Student: A phenylalanine sits amid the contact site on this target, a co-chaperone DjlA N-terminal domain-containing protein from Hyphomonadaceae.

The target: MSDVQIIFTPTTTEKATTPLDLDEIARDFQSNTDWNIPEAYMCLILSAAFADGELAAEEKQEIAALVMRSRTMKRLDQSELAKVNATVNERLHSRPNGLAEACSSIPVDMRLSVFAHCVDIVLADGELRQSEADFLNRITSMLRLDADKAKQVLTVVMLKNRY

The starting 90-residue minibinder: GARYFRDGEPDAEQFRPRFPKLSDEGFREFKAFLRRLVRDYRRVVAEGSPAARARLAERVRRELRELALFFPNFDVMEALQVIRELLESA

Here is the predicted structure of the unmutated complex.
């Protein structure tokens, strides 16, 4: 079998003389939604906590721990956190598509990490109920995650929580 | 001289009022970012390769994302406007 040499010729997109295209960068940060990253993050976390209808004590403790330890959330002061929480709770009450909007507002590179936090929340009492499994399947789809990677995350979190 | 520069360095403290919700630590980090950006921008202008421009754009994108992650009240769109004004005066 002959060796195949694959030659990649980069597509040269010649912009004029501008060293830095700030309009292109701005498009990466524009959102079609009014969710900022802390709001979207909190929306998924709270939705995970309420997946079974009621917020168990273990889930309250896990949410508190997440807020105190999350790189996304821990830099918020109390006033900022209260505003995020109030905004998210209002939107979850008033917007039928709020969860889908929040999922689309999460940057692609953060999505598996947010999913892992959701798994931690739903597994806080050590069991995965049908309603919680349905929730995880739903956000896997909304976040457009690779199903095998999502399963790997679930496996690792279940192992972590065994003890 | 340049309106936003003193002794060739960005005089970034004058942008403080444009970030009223941003913590003092967050603004200090944004100022450090602006200093790095101007230095890198000047190098890219002098050297001018398409690869150097692409690397600068990727670095700016990554650092803005990191600032937004560490400081959730960091207004990225206002930051991009500040960057535009600063680089136009460089």
């Amino acid at each position: 079998m002959s060796d195949v040499q694959i030659i990649f010729t980069p597509t040269t997109t010649e912009k004029a003389t501008t060293p830095l295209d700030l309009d292109e960068i701005a498009r990466d940060f524009q959102s079609n939604t009014d969710w900022n990253i802390p709001e979207a993050y909190m929306c998924l976390i709270l939705s995970a906590a309420f997946a079974d209808g009621e917020l168990a004590a273990e889930e309250k403790q896990e949410i508190a721990a997440l807020v105190m330890r999350s790189r996304t959330m821990k830099r918020l002061d109390q006033s900022e956190l209260a505003k995020v929480n109030a905004t998210v709770n209002e939107r979850l009450h008033s917007r039928p598509n709020g969860l889908a909007e929040a999922c689309s507002s999460i940057p692609v590179d953060m999505r598996l990490s947010v999913f892992a936090h959701c798994v931690d929340i739903v597994l806080a009492d050590g069991e995965l109920r049908q309603s919680e499994a349905d929730f995880l399947n739903r956000i896997t789809s909304m976040l457009r995650l690779d199903a095998d990677k999502a399963k790997q995350v679930l496996t690792v979190v279940m192992l972590k929580n065994r003890y | 001289g340049a309106r936003y520069f003193r002794d060739g360095e960005p005089d970034a403290e004058q942008f403080r009022p444009r970030f009223p919700k941003l913590s003092d630590e967050g603004f200090r980090e944004f100022k450090a970012f602006l200093r790095r950006l101007v230095r890198d921008y000047r190098r890219v202008v002098a050297e001018g390769s398409p690869a150097a421009r692409a690397r600068l754009a990727e670095r700016v994108r990554r650092e803005l994302r990191e600032l937004a992650l560490f400081f959730p009240n960091f207004d990225v769109m206002e930051a991009l406007q500040v960057i535009r004004e600063l680089l136009e005066s460089a």

What meets that ring?

Tutor: Target F29 meets binder L64, R65, V76 and M77, from helices 3 and 4. Nearby, binder R61 and R84 form salt bridges with target D28 and D23, respectively. All structures and binding changes here are computed, not measured.

Student: Does the binder bind better with V44R/V76Y/I83M?

Tutor: No, it is predicted to bind worse. Originally, these positions graze target P19 and rest against F29 and L22, respectively. Larger side chains may crowd those nonpolar contacts, but the variant cannot be placed reliably, so the cause is uncertain.

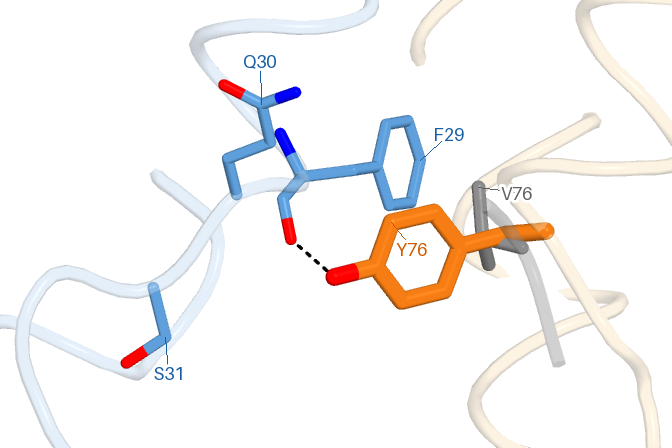
V76Y near target F29 and Q30, with the old side chain gray, the new one orange and target residues blue. Each close-up shows one of several predicted models, with close polar atoms joined by dashes; the description keeps to bonds found in a majority of the models.

Student: E25N/A57N/L69M: keep or toss?

Tutor: Either; predicted binding is about the same, so the start remains the running best. Binder L69 touches target M110, while M69 also reaches I37, Y41, T72 and M73. Binder N57 hydrogen-bonds to the target backbone at P19 and D21, and position 25 stays uninvolved. The added contacts bring no clear benefit.

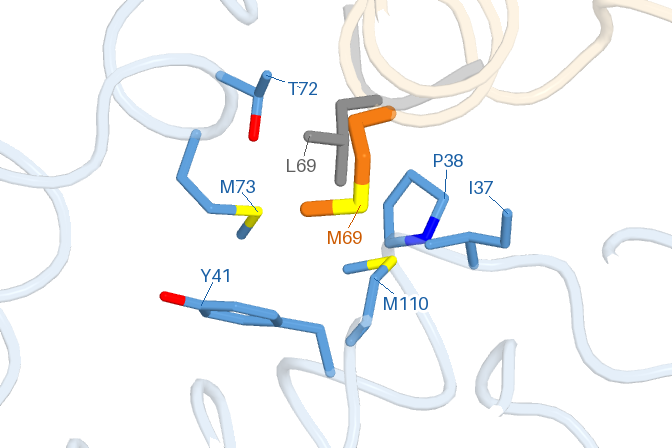
L69M among target I37, Y41, M73 and M110, with the old binder laid onto the new pose.

Student: Is Y41F/L64M/L80E predicted to be the better binder?

Tutor: No, predicted worse, with no dependable pose. Binder Y41, L64 and L80 originally cover target P19, F29 and A26, respectively. Burying glutamate's charge against that alanine could be costly, though no replacement is tested alone.

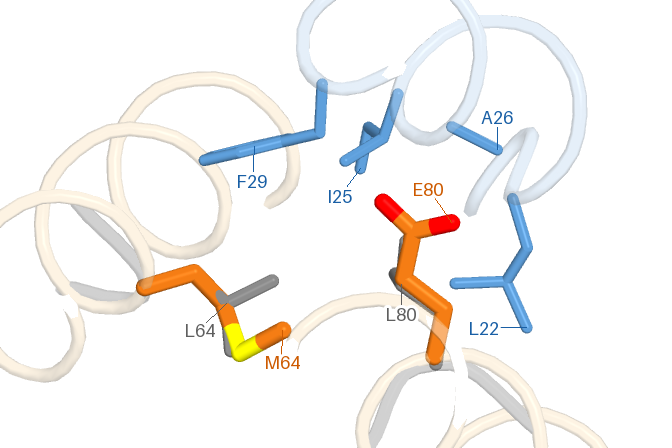
L80E and L64M near target A26 and F29, with the variant laid onto the earlier pose.

Student: Would you expect R65P/A68G to destabilise the complex?

Tutor: No, the complex is likely stabilised, and this becomes the running best. In binder helix 3, P65 keeps arginine's contacts with target F29 and P107 and adds M110. Position 68, previously uninvolved, brushes target I37 and P38. The pose shifts: binder E29 pairs with target R75 and binder R61 with target E24, while binder Y41 and V45 leave target P19. Proline and glycine both tend to disturb helices, so together they may let this one settle differently.

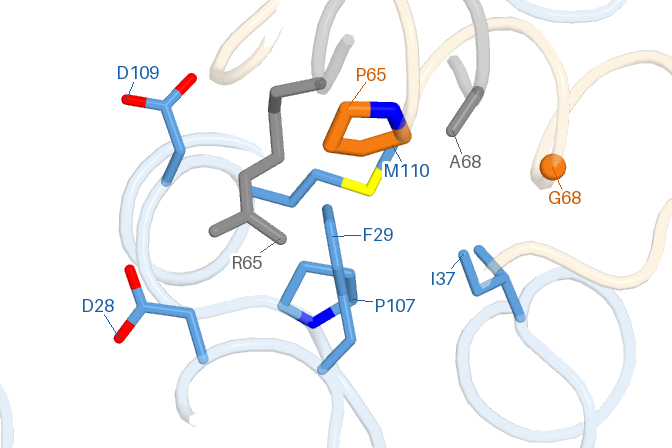
R65P/A68G beside target F29, I37, P107 and M110.

Student: Does E25Q/L69F enhance binding?

Tutor: No, it sharply reduces predicted binding, and the pose is uncertain. In the running best, binder E25 only grazes target R75, whereas L69 nestles among target I37, Y41, M73 and M110. A rigid ring may fit that pocket poorly.

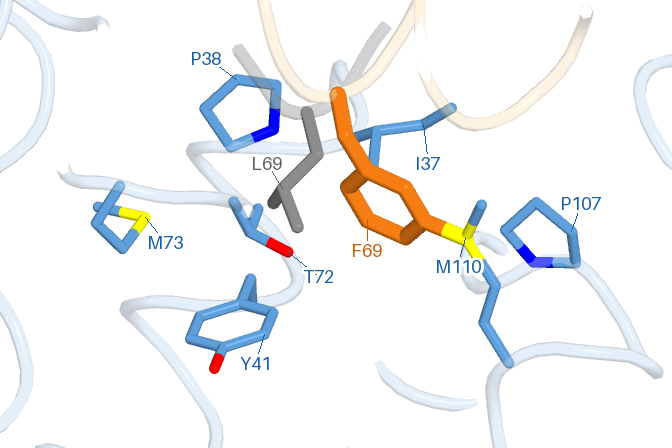
L69F among target I37, Y41, M73 and M110.

Student: After V45A/S49T/L69M, does the binder attach better than before?

Tutor: Yes, it is predicted to attach far better, and all three replacements carry forward. M69 retains leucine's partners and adds target P38 and T72, plausibly because its flexible, unbranched chain follows the pocket's shape. In binder helix 2, A45 now grazes target P19, and binder Y41 and V44 settle against that proline. Loop position 49 makes no lasting contact. L69M also appeared in an earlier, neutral variant, so any benefit may depend on the shifted pose or its companions.

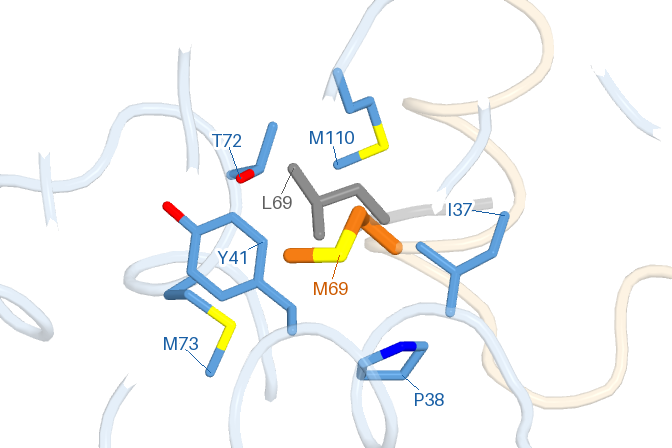
L69M among target I37, P38, Y41, T72, M73 and M110.

Student: Does it bind better with V44A/R53E/L80I?

Tutor: No, predicted binding is far worse. Binder positions 44 and 53 both let go of target P19, as does binder Y41. Position 80 extends from target A26 to I25 and F29, but apparently that cannot offset losing packing around the proline.

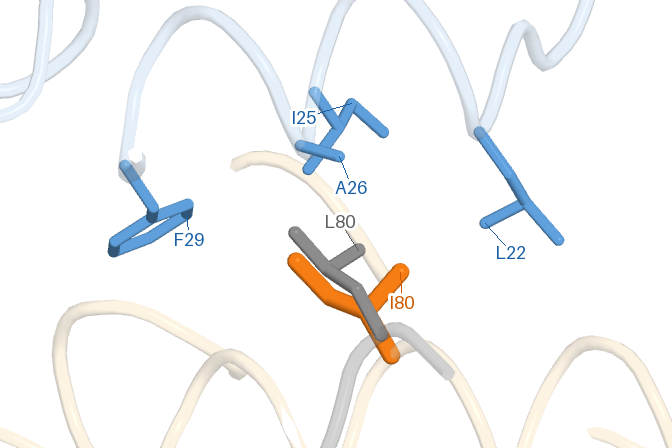
L80I beside target I25, A26 and F29.

Student: D75K/R84N: keep or toss?

Tutor: Toss; modelled binding worsens greatly, leaving no trustworthy pose. Binder D75 has no lasting target contact, but R84 lies against target L22 and pairs with D23. Neutral asparagine cannot supply that salt bridge, which may be part of the cost.

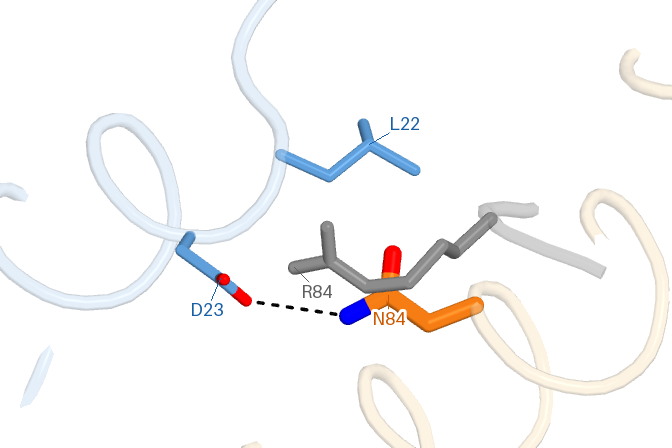
R84N beside target L22 and D23.

Student: Is R53M/R61E/F70L predicted to be the better binder?

Tutor: No, predicted far worse, and its placement is unclear. In the running best, binder R53 touches target P19, R61 pairs with target D28, and F70 leans on target T72 and R75. Glutamate at 61 could turn attraction into repulsion, although the other replacements may contribute.

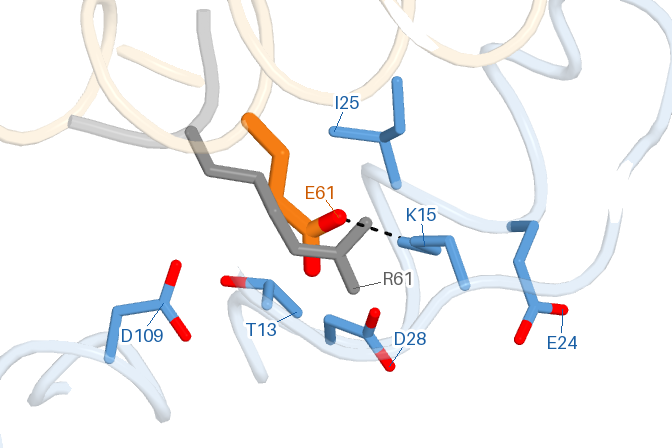
R61E near target E24, I25 and D28.

Student: Would you expect R53A/P65R/M69Y to destabilise the complex?

Tutor: Yes, it is likely much less stable. Binder A53 still touches target P19, and R65 keeps proline's partners while adding a salt bridge to target D109. However, Y69 loses methionine's pocket and merely skims target R71, T72, R75 and M110. That lost packing seems the likeliest cause.

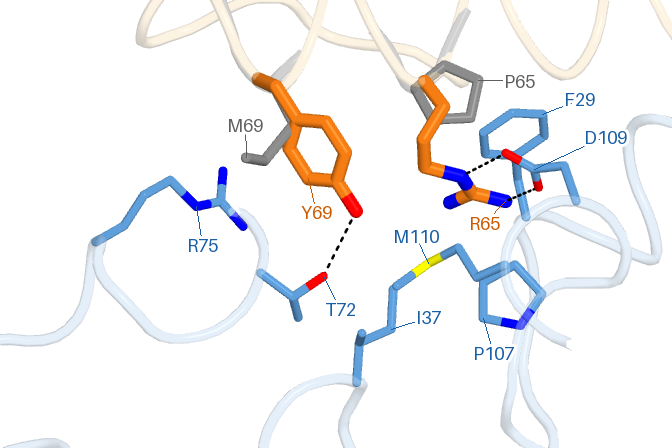
M69Y and P65R near target T72, D109 and M110, with the old binder laid onto the new pose.

Student: Does R84N/S89D enhance binding?

Tutor: No, it reduces predicted binding. Binder N84 still touches target L22 but loses the salt bridge to D23, while position 89 stays off the interface. Binder E58 also ends up near the like-charged target D109. Both electrostatic changes could hurt.

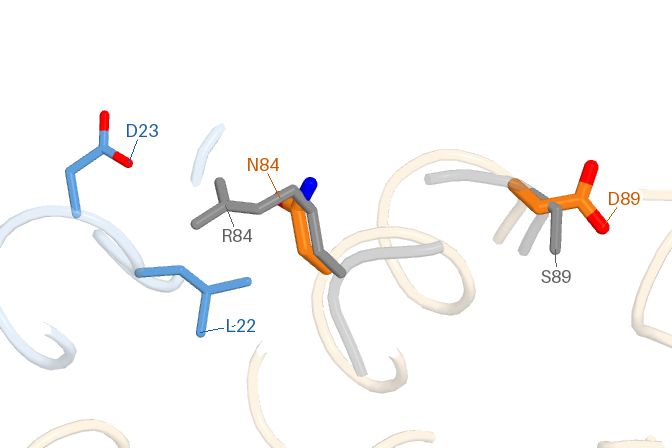
R84N/S89D with target L22 and D23.

Student: After R53Q/F70L, does the binder attach better?

Tutor: No, it is expected to attach far less well. Q53 keeps target P19 and adds a hydrogen bond to the target backbone at T18; L70 keeps target T72 and R75. Elsewhere, binder R61 and L64 lose packing against target D28 and F29, respectively. Contacts at the replaced positions do not explain the drop.

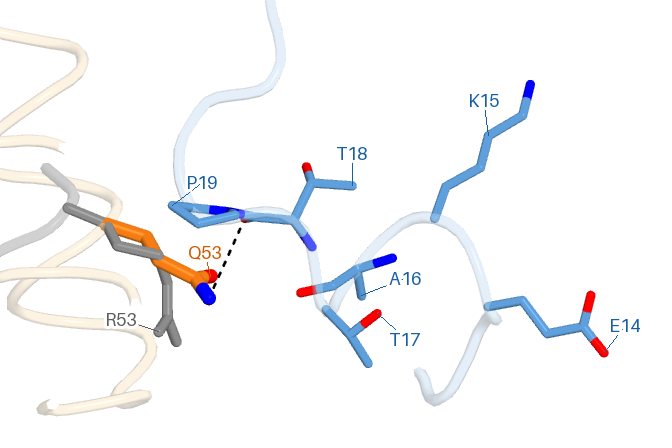
R53Q beside target T18 and P19.

Student: Does it bind better with R61K/R84E/L87R?

Tutor: No, far worse in the prediction, with no reliable arrangement. The binder's original arginines pair with target D28 and D23, while L87 brushes target L20 and L22. Lysine keeps the charge with less reach, E84 may repel target D23, and R87 brings charge toward leucines. Any could contribute.

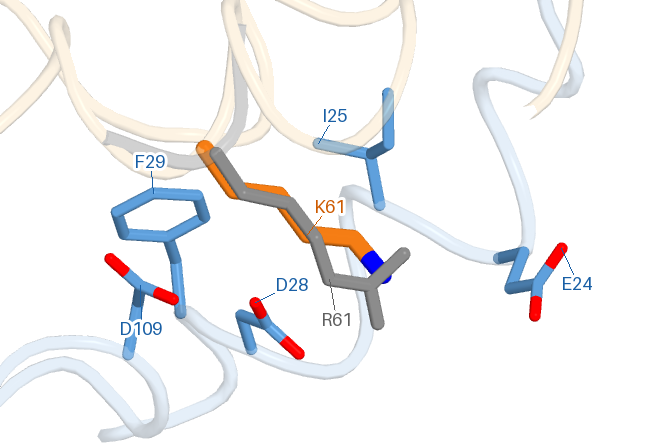
R61K near target E24 and D28, with the variant laid onto the earlier pose.

Student: P65R/F70L: keep or toss?

Tutor: Toss; computed binding worsens greatly, and the new contacts are uncertain. The variant replaces the proline against target F29, P107 and M110 and the ring against target T72 and R75. Their separate effects are unresolved.

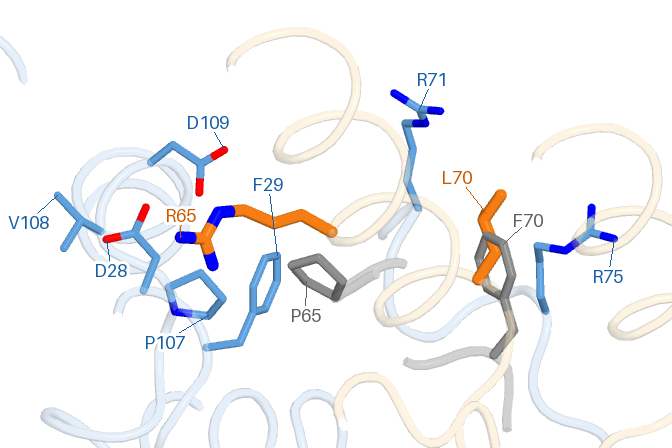
P65R/F70L near target F29, R75 and P107.

Student: Is F70A/F71H predicted to be the better binder?

Tutor: Yes, predicted better, and both replacements are kept. A70 retains target R75 but gives up T72, while loop position 71, previously uninvolved, grazes target R75. Trimming bulk may help neighbours settle, but these contacts do not explain the gain, and neither replacement earns sole credit.

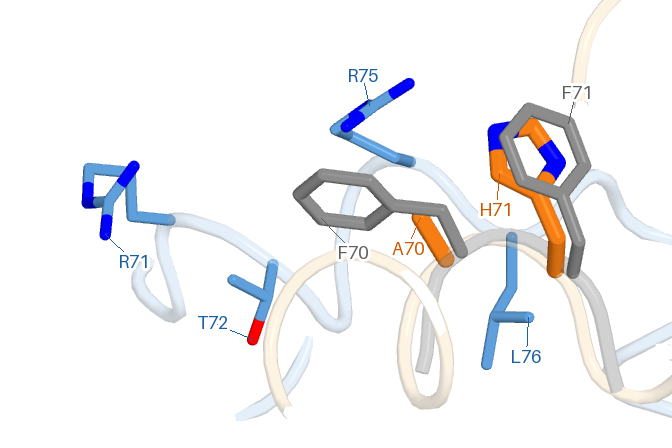
F70A/F71H beside target R71, T72 and R75.

Student: Which design is best overall?

Tutor: The one carrying V45A/S49T/R65P/A68G/L69M/F70A/F71H, with a confidently modelled interface and far better predicted binding than the start.

Its sequence: GARYFRDGEPDAEQFRPRFPKLSDEGFREFKAFLRRLVRDYRRVAAEGTPAARARLAERVRRELPELGMAHPNFDVMEALQVIRELLESA

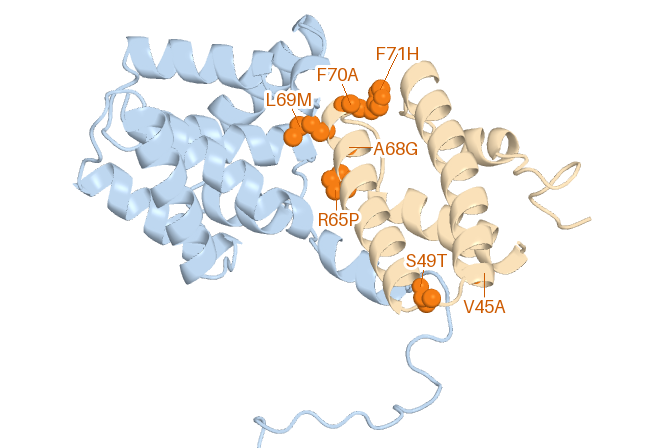
The final complex, with the target pale blue, the binder pale orange and side chains that differ from the start as orange spheres.

Student: What does this target want from a binder?

Tutor: The predictions favor a nonpolar centre: binder V60, L64, V76, M77, L80 and I83 over the target helix from L22 to F29, with binder Y41, V44 and R53 around target P19. They favor flexible methionine at 69 in the pocket by target M110, proline at 65 together with glycine at 68, and alanine at 70 together with histidine at 71. Complementary charges complete the interface: binder R61 and R84 meet target D28 and D23, and binder E29 and E66 meet target R75 and R71.

They disfavor aromatic rings at binder position 69, acids at 53, 61, 80 or 84, asparagine at 84, leucine at 70 and a return to arginine at 65, although each warning rests on variants with several replacements.